Engineer: What surface does the binder cover? The target is small ribosomal subunit protein bS16 from Leptospira, and the binder is a nanobody.

Target sequence: MVKIRLQRTGAKNNPHYRVVAADARSPRDGKFIDILGHYHPAEVKSQTVLDKEKILGWLSKGAQPTGTVLNLIKHEGIWAEYKQSLKK

Starting nanobody: EVQLVESGGGLVQPGGSLRLSCAASGFTLSGGNAAWFRQAPGKEREGVSGIFTEDGFPYYADSVKGRFTISSDNAKNTVYLQMNSLRPEDTAVYYCARASEFALTIFGPDYYDYWGKGTLVTVSS

Predicted starting complex, target first:
Amino acid sequence: MVKIRLQRTGAKNNPHYRVVAADARSPRDGKFIDILGHYHPAEVKSQTVLDKEKILGWLSKGAQPTGTVLNLIKHEGIWAEYKQSLKK
Amino acid sequence: EVQLVESGGGLVQPGGSLRLSCAASGFTLSGGNAAWFRQAPGKEREGVSGIFTEDGFPYYADSVKGRFTISSDNAKNTVYLQMNSLRPEDTAVYYCARASEFALTIFGPDYYDYWGKGTLVTVSS
């Protein structure tokens, strides 16, 4: 089972996250399959950079976003596009 | 001591291609962001493309997506911008910039602490 989840990176006083596709059994901050984006949380203005095409591809294969990642994907409009693609 | 030196600018016809290079000295590019900005005469400086140098994840302004490709070679301490399908509106001075820590806004120039002197790109029919 593949998850789309956050992997912590960055300096001790400047936390930063990769958005990754990873096997659900892999440690959260360990091995991953692919890098799908970057996320820098901030009080005033958070920075989110996502690869929409990669994310849509993994979602179509059944990858499961964690709660935090799902919120990012929704905020960026990618979840709505994915849901649209399921309608027939 | 800390320097970013751009090269590869020049005159090119519409539809043509150029490859810009940004060589860093006095520090290593690993970690944080490296990015290209551009400024046309009479306009504000705008972000073009950047890269998270730790893992090579690229990002692009909508106006250049699909035409420009950014890459880094951490062993050579150099960032590249391949510009294809150039248009007259791409005419500008292109600046290389570096943020030692992750830029809070990927195209916010205030988060980039080192800047090159720029290289001129002219796209003229």

Analyst: The modelled site spans several strands and neighbouring loops, where the target's hydrophobic I35, L36 and V49 mix with histidines and the positively charged R18. All structures and outcomes here are computed, and none comes from an assay. Numbering runs sequentially along each chain, without an antibody scheme.

Engineer: The first trial changes the binder's E to D at position 54, in CDR2. The starting design has no reliable pose, so the glutamate has no assignable contacts. Does the edit weaken binding?

Analyst: No, it is predicted to strengthen it. D54 forms a salt bridge with target R18, perhaps because the shorter side chain positions its charge better. This design becomes the template, the running best on which edits are made.

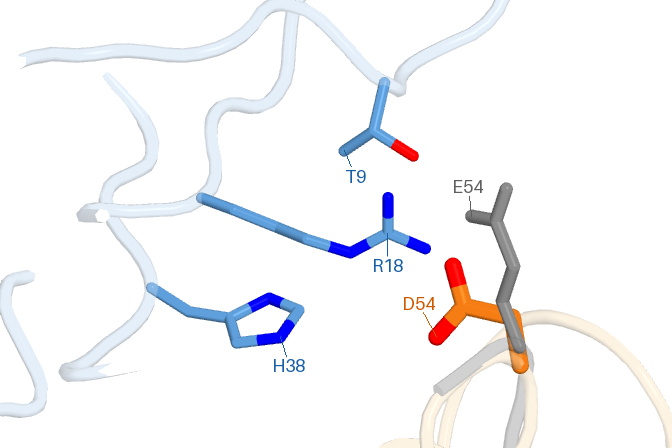
E to D at position 54 near target T9, R18 and H38, with the old side chain gray, the new one orange and target residues blue. Throughout, dashed lines are the polar contacts of just the one model drawn; some don't hold up in repeat predictions, and the text doesn't count them.

Engineer: Binder F57, also in CDR2, lies against target I35, L36, G37, H38 and D51. How would binding shift with F to G at position 57?

Analyst: It would likely weaken sharply, and no dependable pose remains. Glycine removes the ring and frees the backbone, probably leaving that broad patch uncovered.

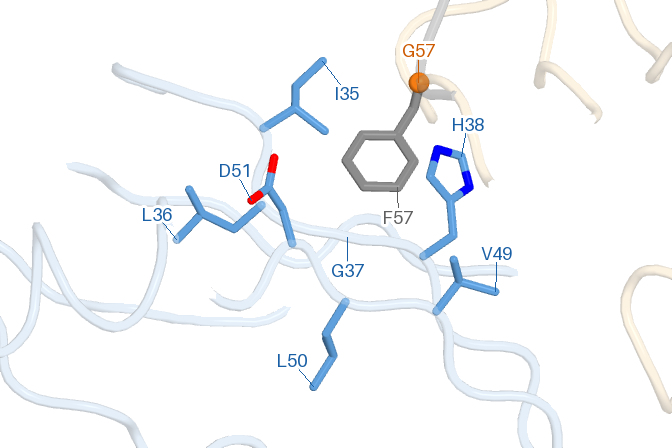
F to G at position 57, overlaid on the template's pose, with target I35, L36 and H38.

Engineer: Binder F52 in CDR2 touches target H38, while I106 in CDR3 touches target Q47 and V49 and hydrogen-bonds to Q47 through its backbone. With F to H at position 52 and I to L at position 106, is binding tightened or loosened?

Analyst: Greatly loosened, by the look of the prediction, with no settled pose. The more polar histidine may pack poorly, but this trial cannot separate the edits.

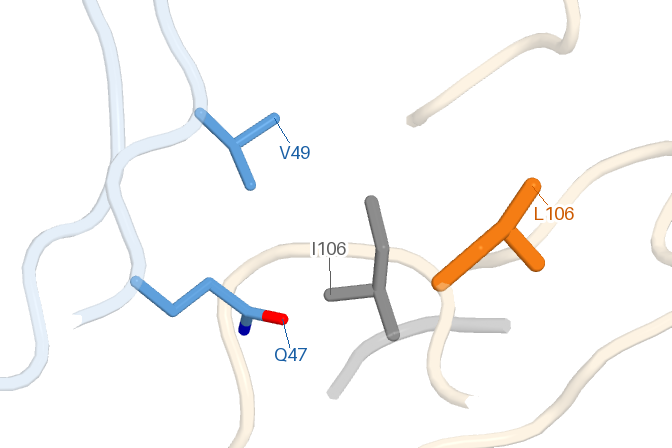
I to L at position 106, overlaid on the template's pose, with target Q47 and V49.

Engineer: Binder D54 and D55 both pair with target R18, and D55 also touches I35 and hydrogen-bonds to H38. Would D to P at position 54 with D to E at position 55 make a stronger or weaker candidate?

Analyst: Much weaker, it seems, as the model cannot place it reliably. Proline removes a charge and constrains the loop, while glutamate moves a charge outward. Either could disturb the pairing.

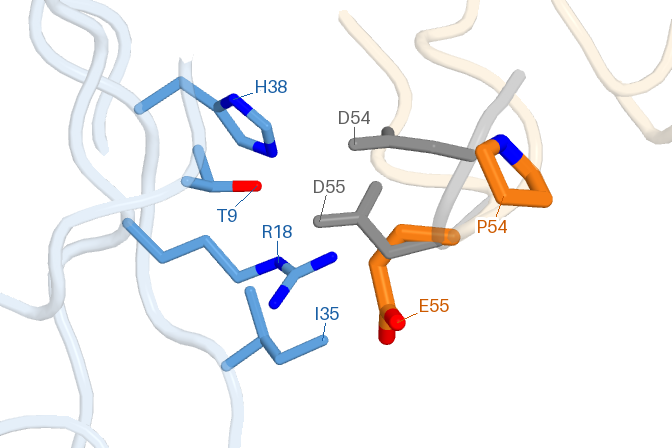
D to P at position 54 and D to E at position 55, overlaid on the template's pose, with target R18, I35 and H38.

Engineer: Binder Y59 in CDR2 only grazes target V49. Would Y to E at position 59 help or hurt?

Analyst: Hurt badly, in the prediction, leaving no clear pose. So light a contact does not explain the loss, though a charge beside hydrophobic V49 may be costly.

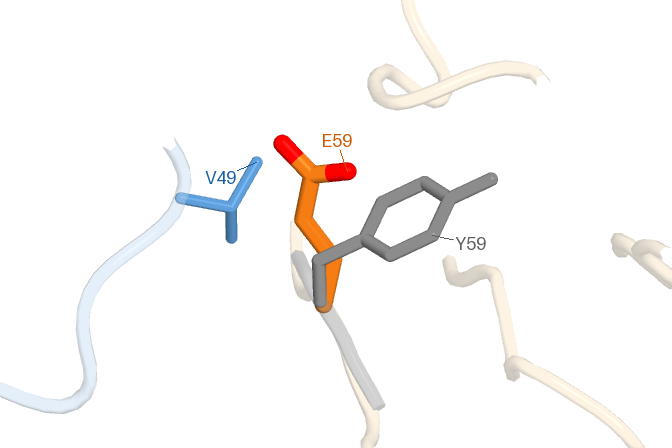
Y to E at position 59, with target V49.

Engineer: Back to the binder's ring lying across target I35 through H38. Does F to I at position 57 weaken binding?

Analyst: Yes, predicted binding falls steeply and the pose becomes uncertain. Hydrophobicity alone seems insufficient, since a branched side chain cannot offer the ring's broad, flat face.

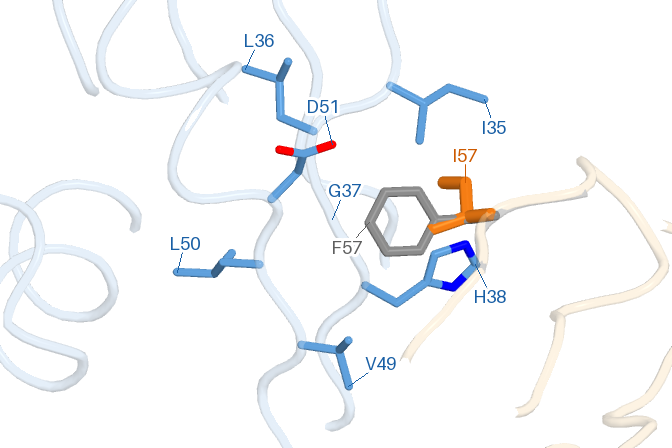
F to I at position 57, overlaid on the template's pose, with target I35, L36 and H38.

Engineer: Binder D55 engages target R18, I35 and H38, and L104 in CDR3 rests on target H40. How would binding shift with D to E at position 55 and L to I at position 104?

Analyst: It would likely weaken greatly, with no trustworthy pose. Glutamate at 55 again accompanies a loss, but it is not tested alone.

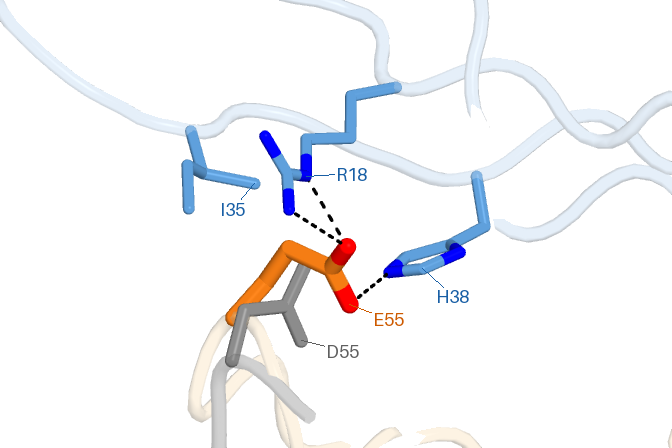
D to E at position 55, with target R18, I35 and H38.

Engineer: Binder F52 and F57 both contact target H38. With F to I at position 52 and F to Y at position 57, is binding tightened or loosened?

Analyst: Loosened a great deal, as modelled, and the binder finds no definite placement. Losing one ring or adding a hydroxyl to the other could be responsible.

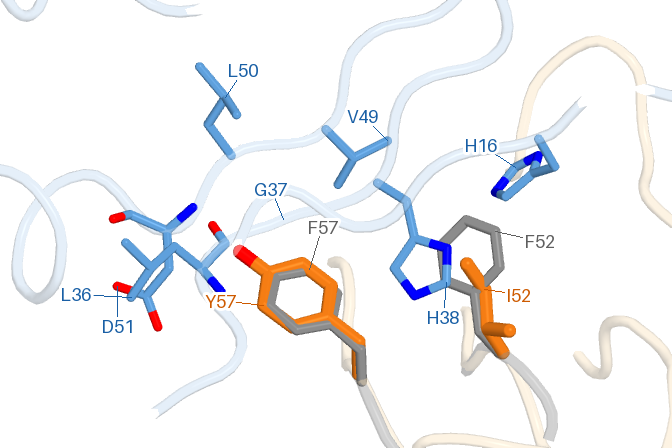
F to I at position 52 and F to Y at position 57, overlaid on the template's pose, with target H16, H38 and V49.

Engineer: Would F to Y at position 57 alone, where the ring meets target I35 through H38 and D51, give a stronger or weaker candidate?

Analyst: Far weaker, the prediction suggests, again without a reliable pose. The hydroxyl is enough, perhaps because it crowds the patch or is buried without a partner.

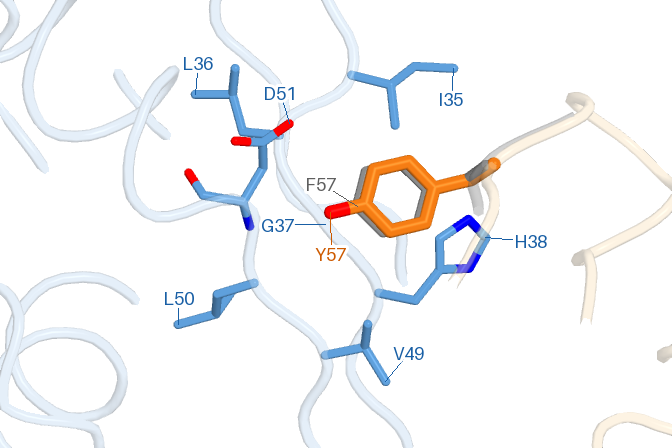
F to Y at position 57, with target L36, H38 and D51.

Engineer: Take D to R at position 55 and L to R at position 104, whose present partners include target R18 and H40, respectively. Would that help or hurt?

Analyst: Hurt severely, by prediction, and no convincing pose emerges. Arginine at 55 would put like charges together, a plausible cause, though the pair leaves the blame open.

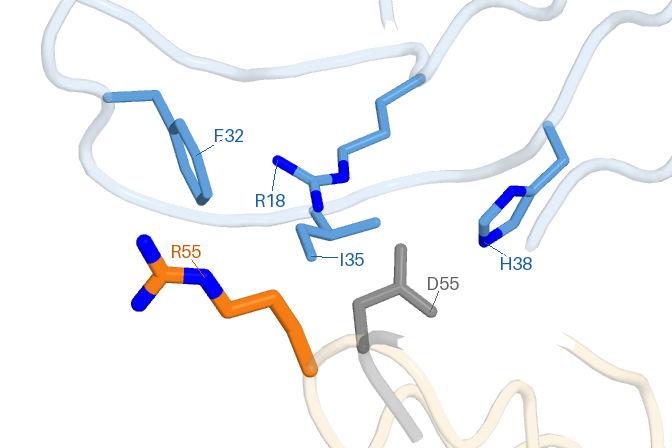
D to R at position 55, with target R18, F32, I35 and H38.

Engineer: At those same positions facing target R18 and H40, does D to E at position 55 with L to Q at position 104 weaken binding?

Analyst: Yes, the computed loss is large and the pose is unresolved. Every variant carrying E55 fares badly, which suggests that the acid's length matters without proving it.

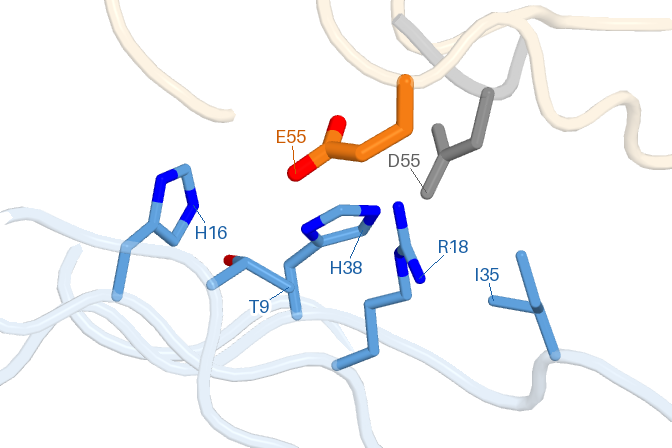
D to E at position 55, with target H16, R18, I35 and H38.

Engineer: Binder I106 sits against target Q47 and V49. How would binding shift with I to L at position 106 alone?

Analyst: It would probably not shift, so the template stays. Leucine keeps both packing partners but loses the backbone hydrogen bond, while binder F57 gains target V49. This tolerance points to histidine at 52 as the likelier problem in the earlier pair.

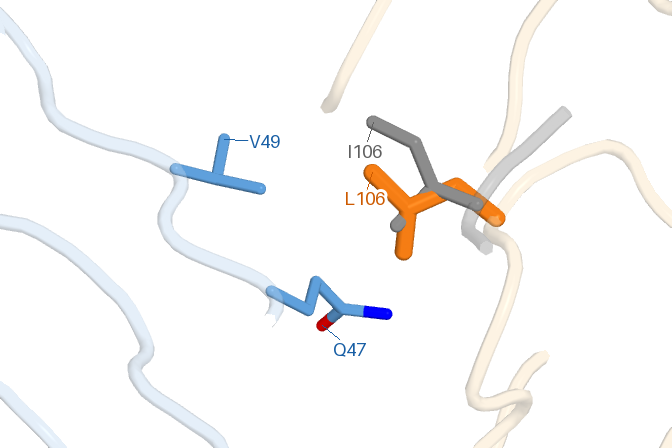
I to L at position 106, with target Q47 and V49.

Engineer: Binder F52 leans on target H38. With F to L at position 52, is binding tightened or loosened?

Analyst: Markedly loosened in the model, with no secure pose. Leucine is still hydrophobic, so the aromatic ring's shape probably matters against the histidine.

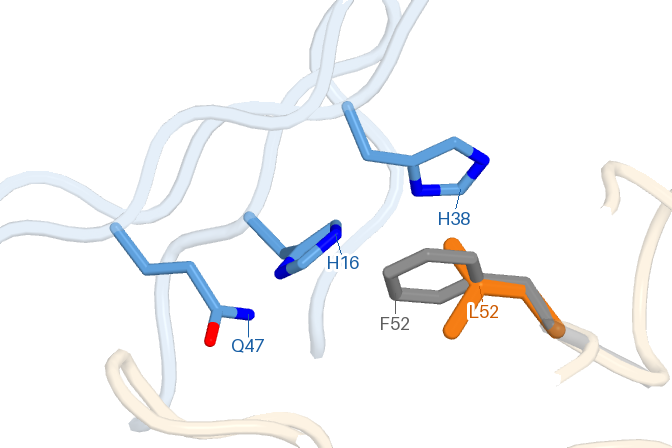
F to L at position 52, overlaid on the template's pose, with target H16, H38 and Q47.

Engineer: Binder L104 contacts target H40. Would L to R at position 104 alone be a stronger or weaker candidate?

Analyst: Stronger, it seems from the prediction, and R104 joins the template. It still lies against H40, and binder F52 gains target H16. Arginine may preserve packing with its long stem while its charged tip favors water. The earlier double-arginine loss now points to position 55.

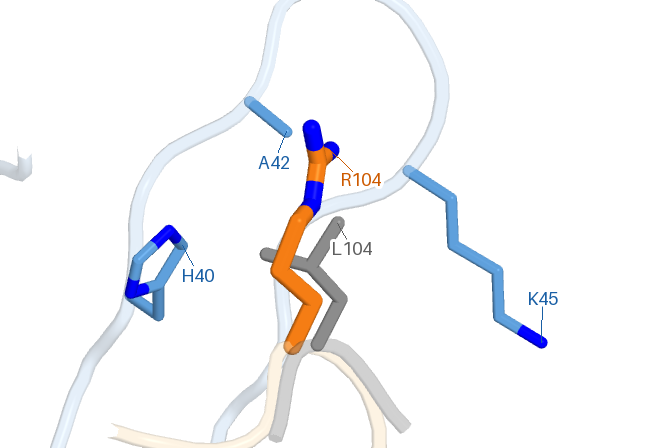
L to R at position 104, with target H40, A42 and K45.

Engineer: In CDR3, T105 just brushes target Q47, and I106 contacts Q47 and V49. Would T to V at position 105 with I to F at position 106 help or hurt?

Analyst: Help, as computed, and both carry forward. V105 still only skims Q47. F106 keeps the old contacts, including the backbone hydrogen bond, and adds target H16 and H40. Binder F57 gains target V49 and L50, and binder F102 gains a backbone hydrogen bond to target N14. The larger ring plausibly fills space between the histidines, but neither edit is isolated.

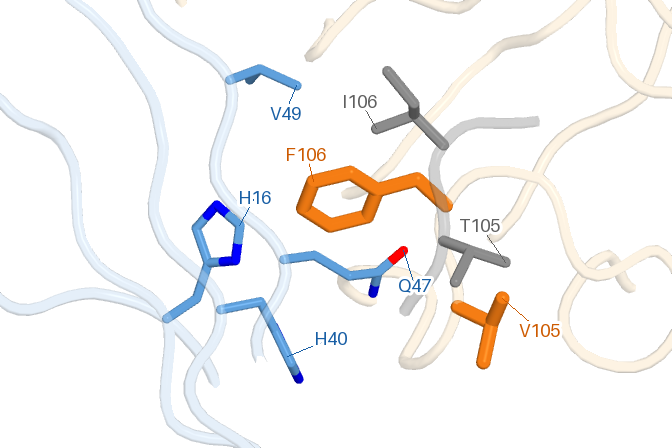
T to V at position 105 and I to F at position 106, with target H16, H40, Q47 and V49.

Engineer: Binder F52 now touches target H16, H38 and V49, while D55 holds R18, I35 and H38. Does F to Y at position 52 with D to H at position 55 weaken binding?

Analyst: Yes, heavily, according to the model, which yields no firm pose. Either the added hydroxyl or the lost negative charge might account for it.

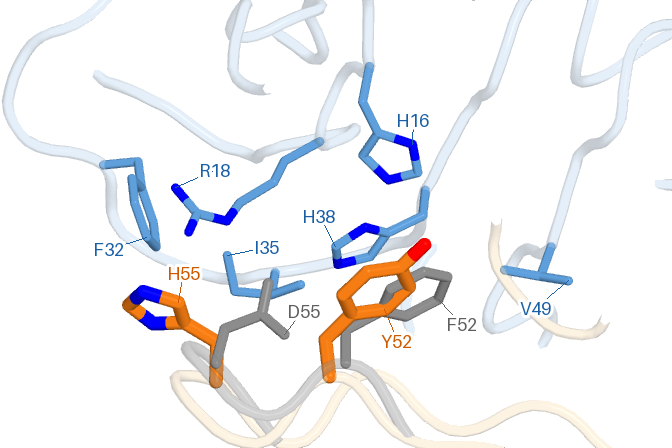
F to Y at position 52 and D to H at position 55, overlaid on the template's pose, with target H16, R18 and H38.

Engineer: How would binding shift with D to N at position 55, where the aspartate forms its salt bridge with target R18?

Analyst: It would likely weaken greatly, although a pose survives. N55 keeps the I35 contact and the H38 hydrogen bond but lacks the salt bridge. Binder F57 loses target I35, and new hydrogen bonds from binder E101 to target N14 and the A11 backbone do not compensate. Asparagine is nearly aspartate's size, so charge is probably what counts.

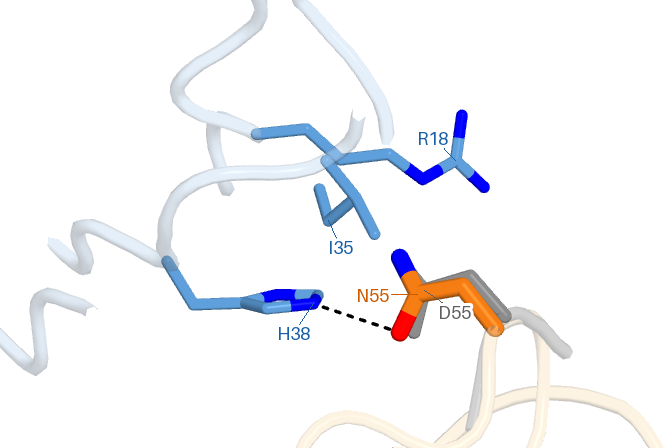
D to N at position 55, with target R18, I35 and H38.

Engineer: Neither N33 in CDR1 nor Y111 in CDR3 contacts the target consistently. With N to Q at position 33 and Y to E at position 111, is binding tightened or loosened?

Analyst: Tightened, by the look of the prediction, and both are kept. Neither new residue makes a lasting contact. Binder R104 settles back against target H40 and V105 against Q47. Meanwhile binder F52 loses target V49, D54 loses its salt bridge to R18, and R104 loses a hydrogen bond to the target's N13 backbone. These shifts do not clearly explain the gain, and neither edit can take sole credit.

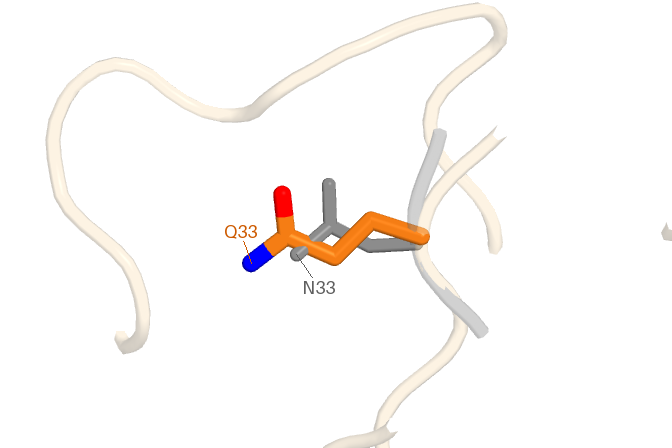
N to Q at position 33, with no target residue near enough to draw.

Engineer: Which design is best overall?

Analyst: That latest template, predicted to bind far better than the start. It carries Q33, D54, R104, V105, F106 and E111, and its interface is modelled with confidence.

Final sequence: EVQLVESGGGLVQPGGSLRLSCAASGFTLSGGQAAWFRQAPGKEREGVSGIFTDDGFPYYADSVKGRFTISSDNAKNTVYLQMNSLRPEDTAVYYCARASEFARVFFGPDEYDYWGKGTLVTVSS

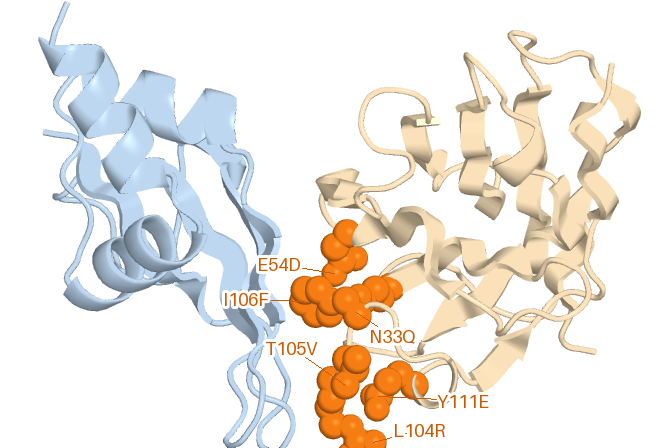
The whole final complex, with the target pale blue, the binder pale orange and side chains that differ from the start as orange spheres.

Engineer: What does this target want from a binder?

Analyst: In CDR2, the predictions favor phenylalanine at 52 against target H16 and H38, phenylalanine at 57 across I35 through H38 and V49 through D51, and aspartate at 55 pairing with R18. They prefer aspartate to glutamate at 54, though its salt bridge does not persist, and tyrosine to glutamate at 59, beside target V49.

In CDR3, they favor arginine at 104 on target H40, and valine at 105 together with phenylalanine at 106, whose ring reaches target H16, H40, Q47 and V49. Binder E101 and F102 hold the target loop around N14, but no trial tests them.

The predictions argue against removing or reversing the charge at 55, and less directly against lengthening that side chain. They also disfavor replacing either CDR2 phenylalanine with an aliphatic residue, and at 57 even tyrosine is a poor substitute.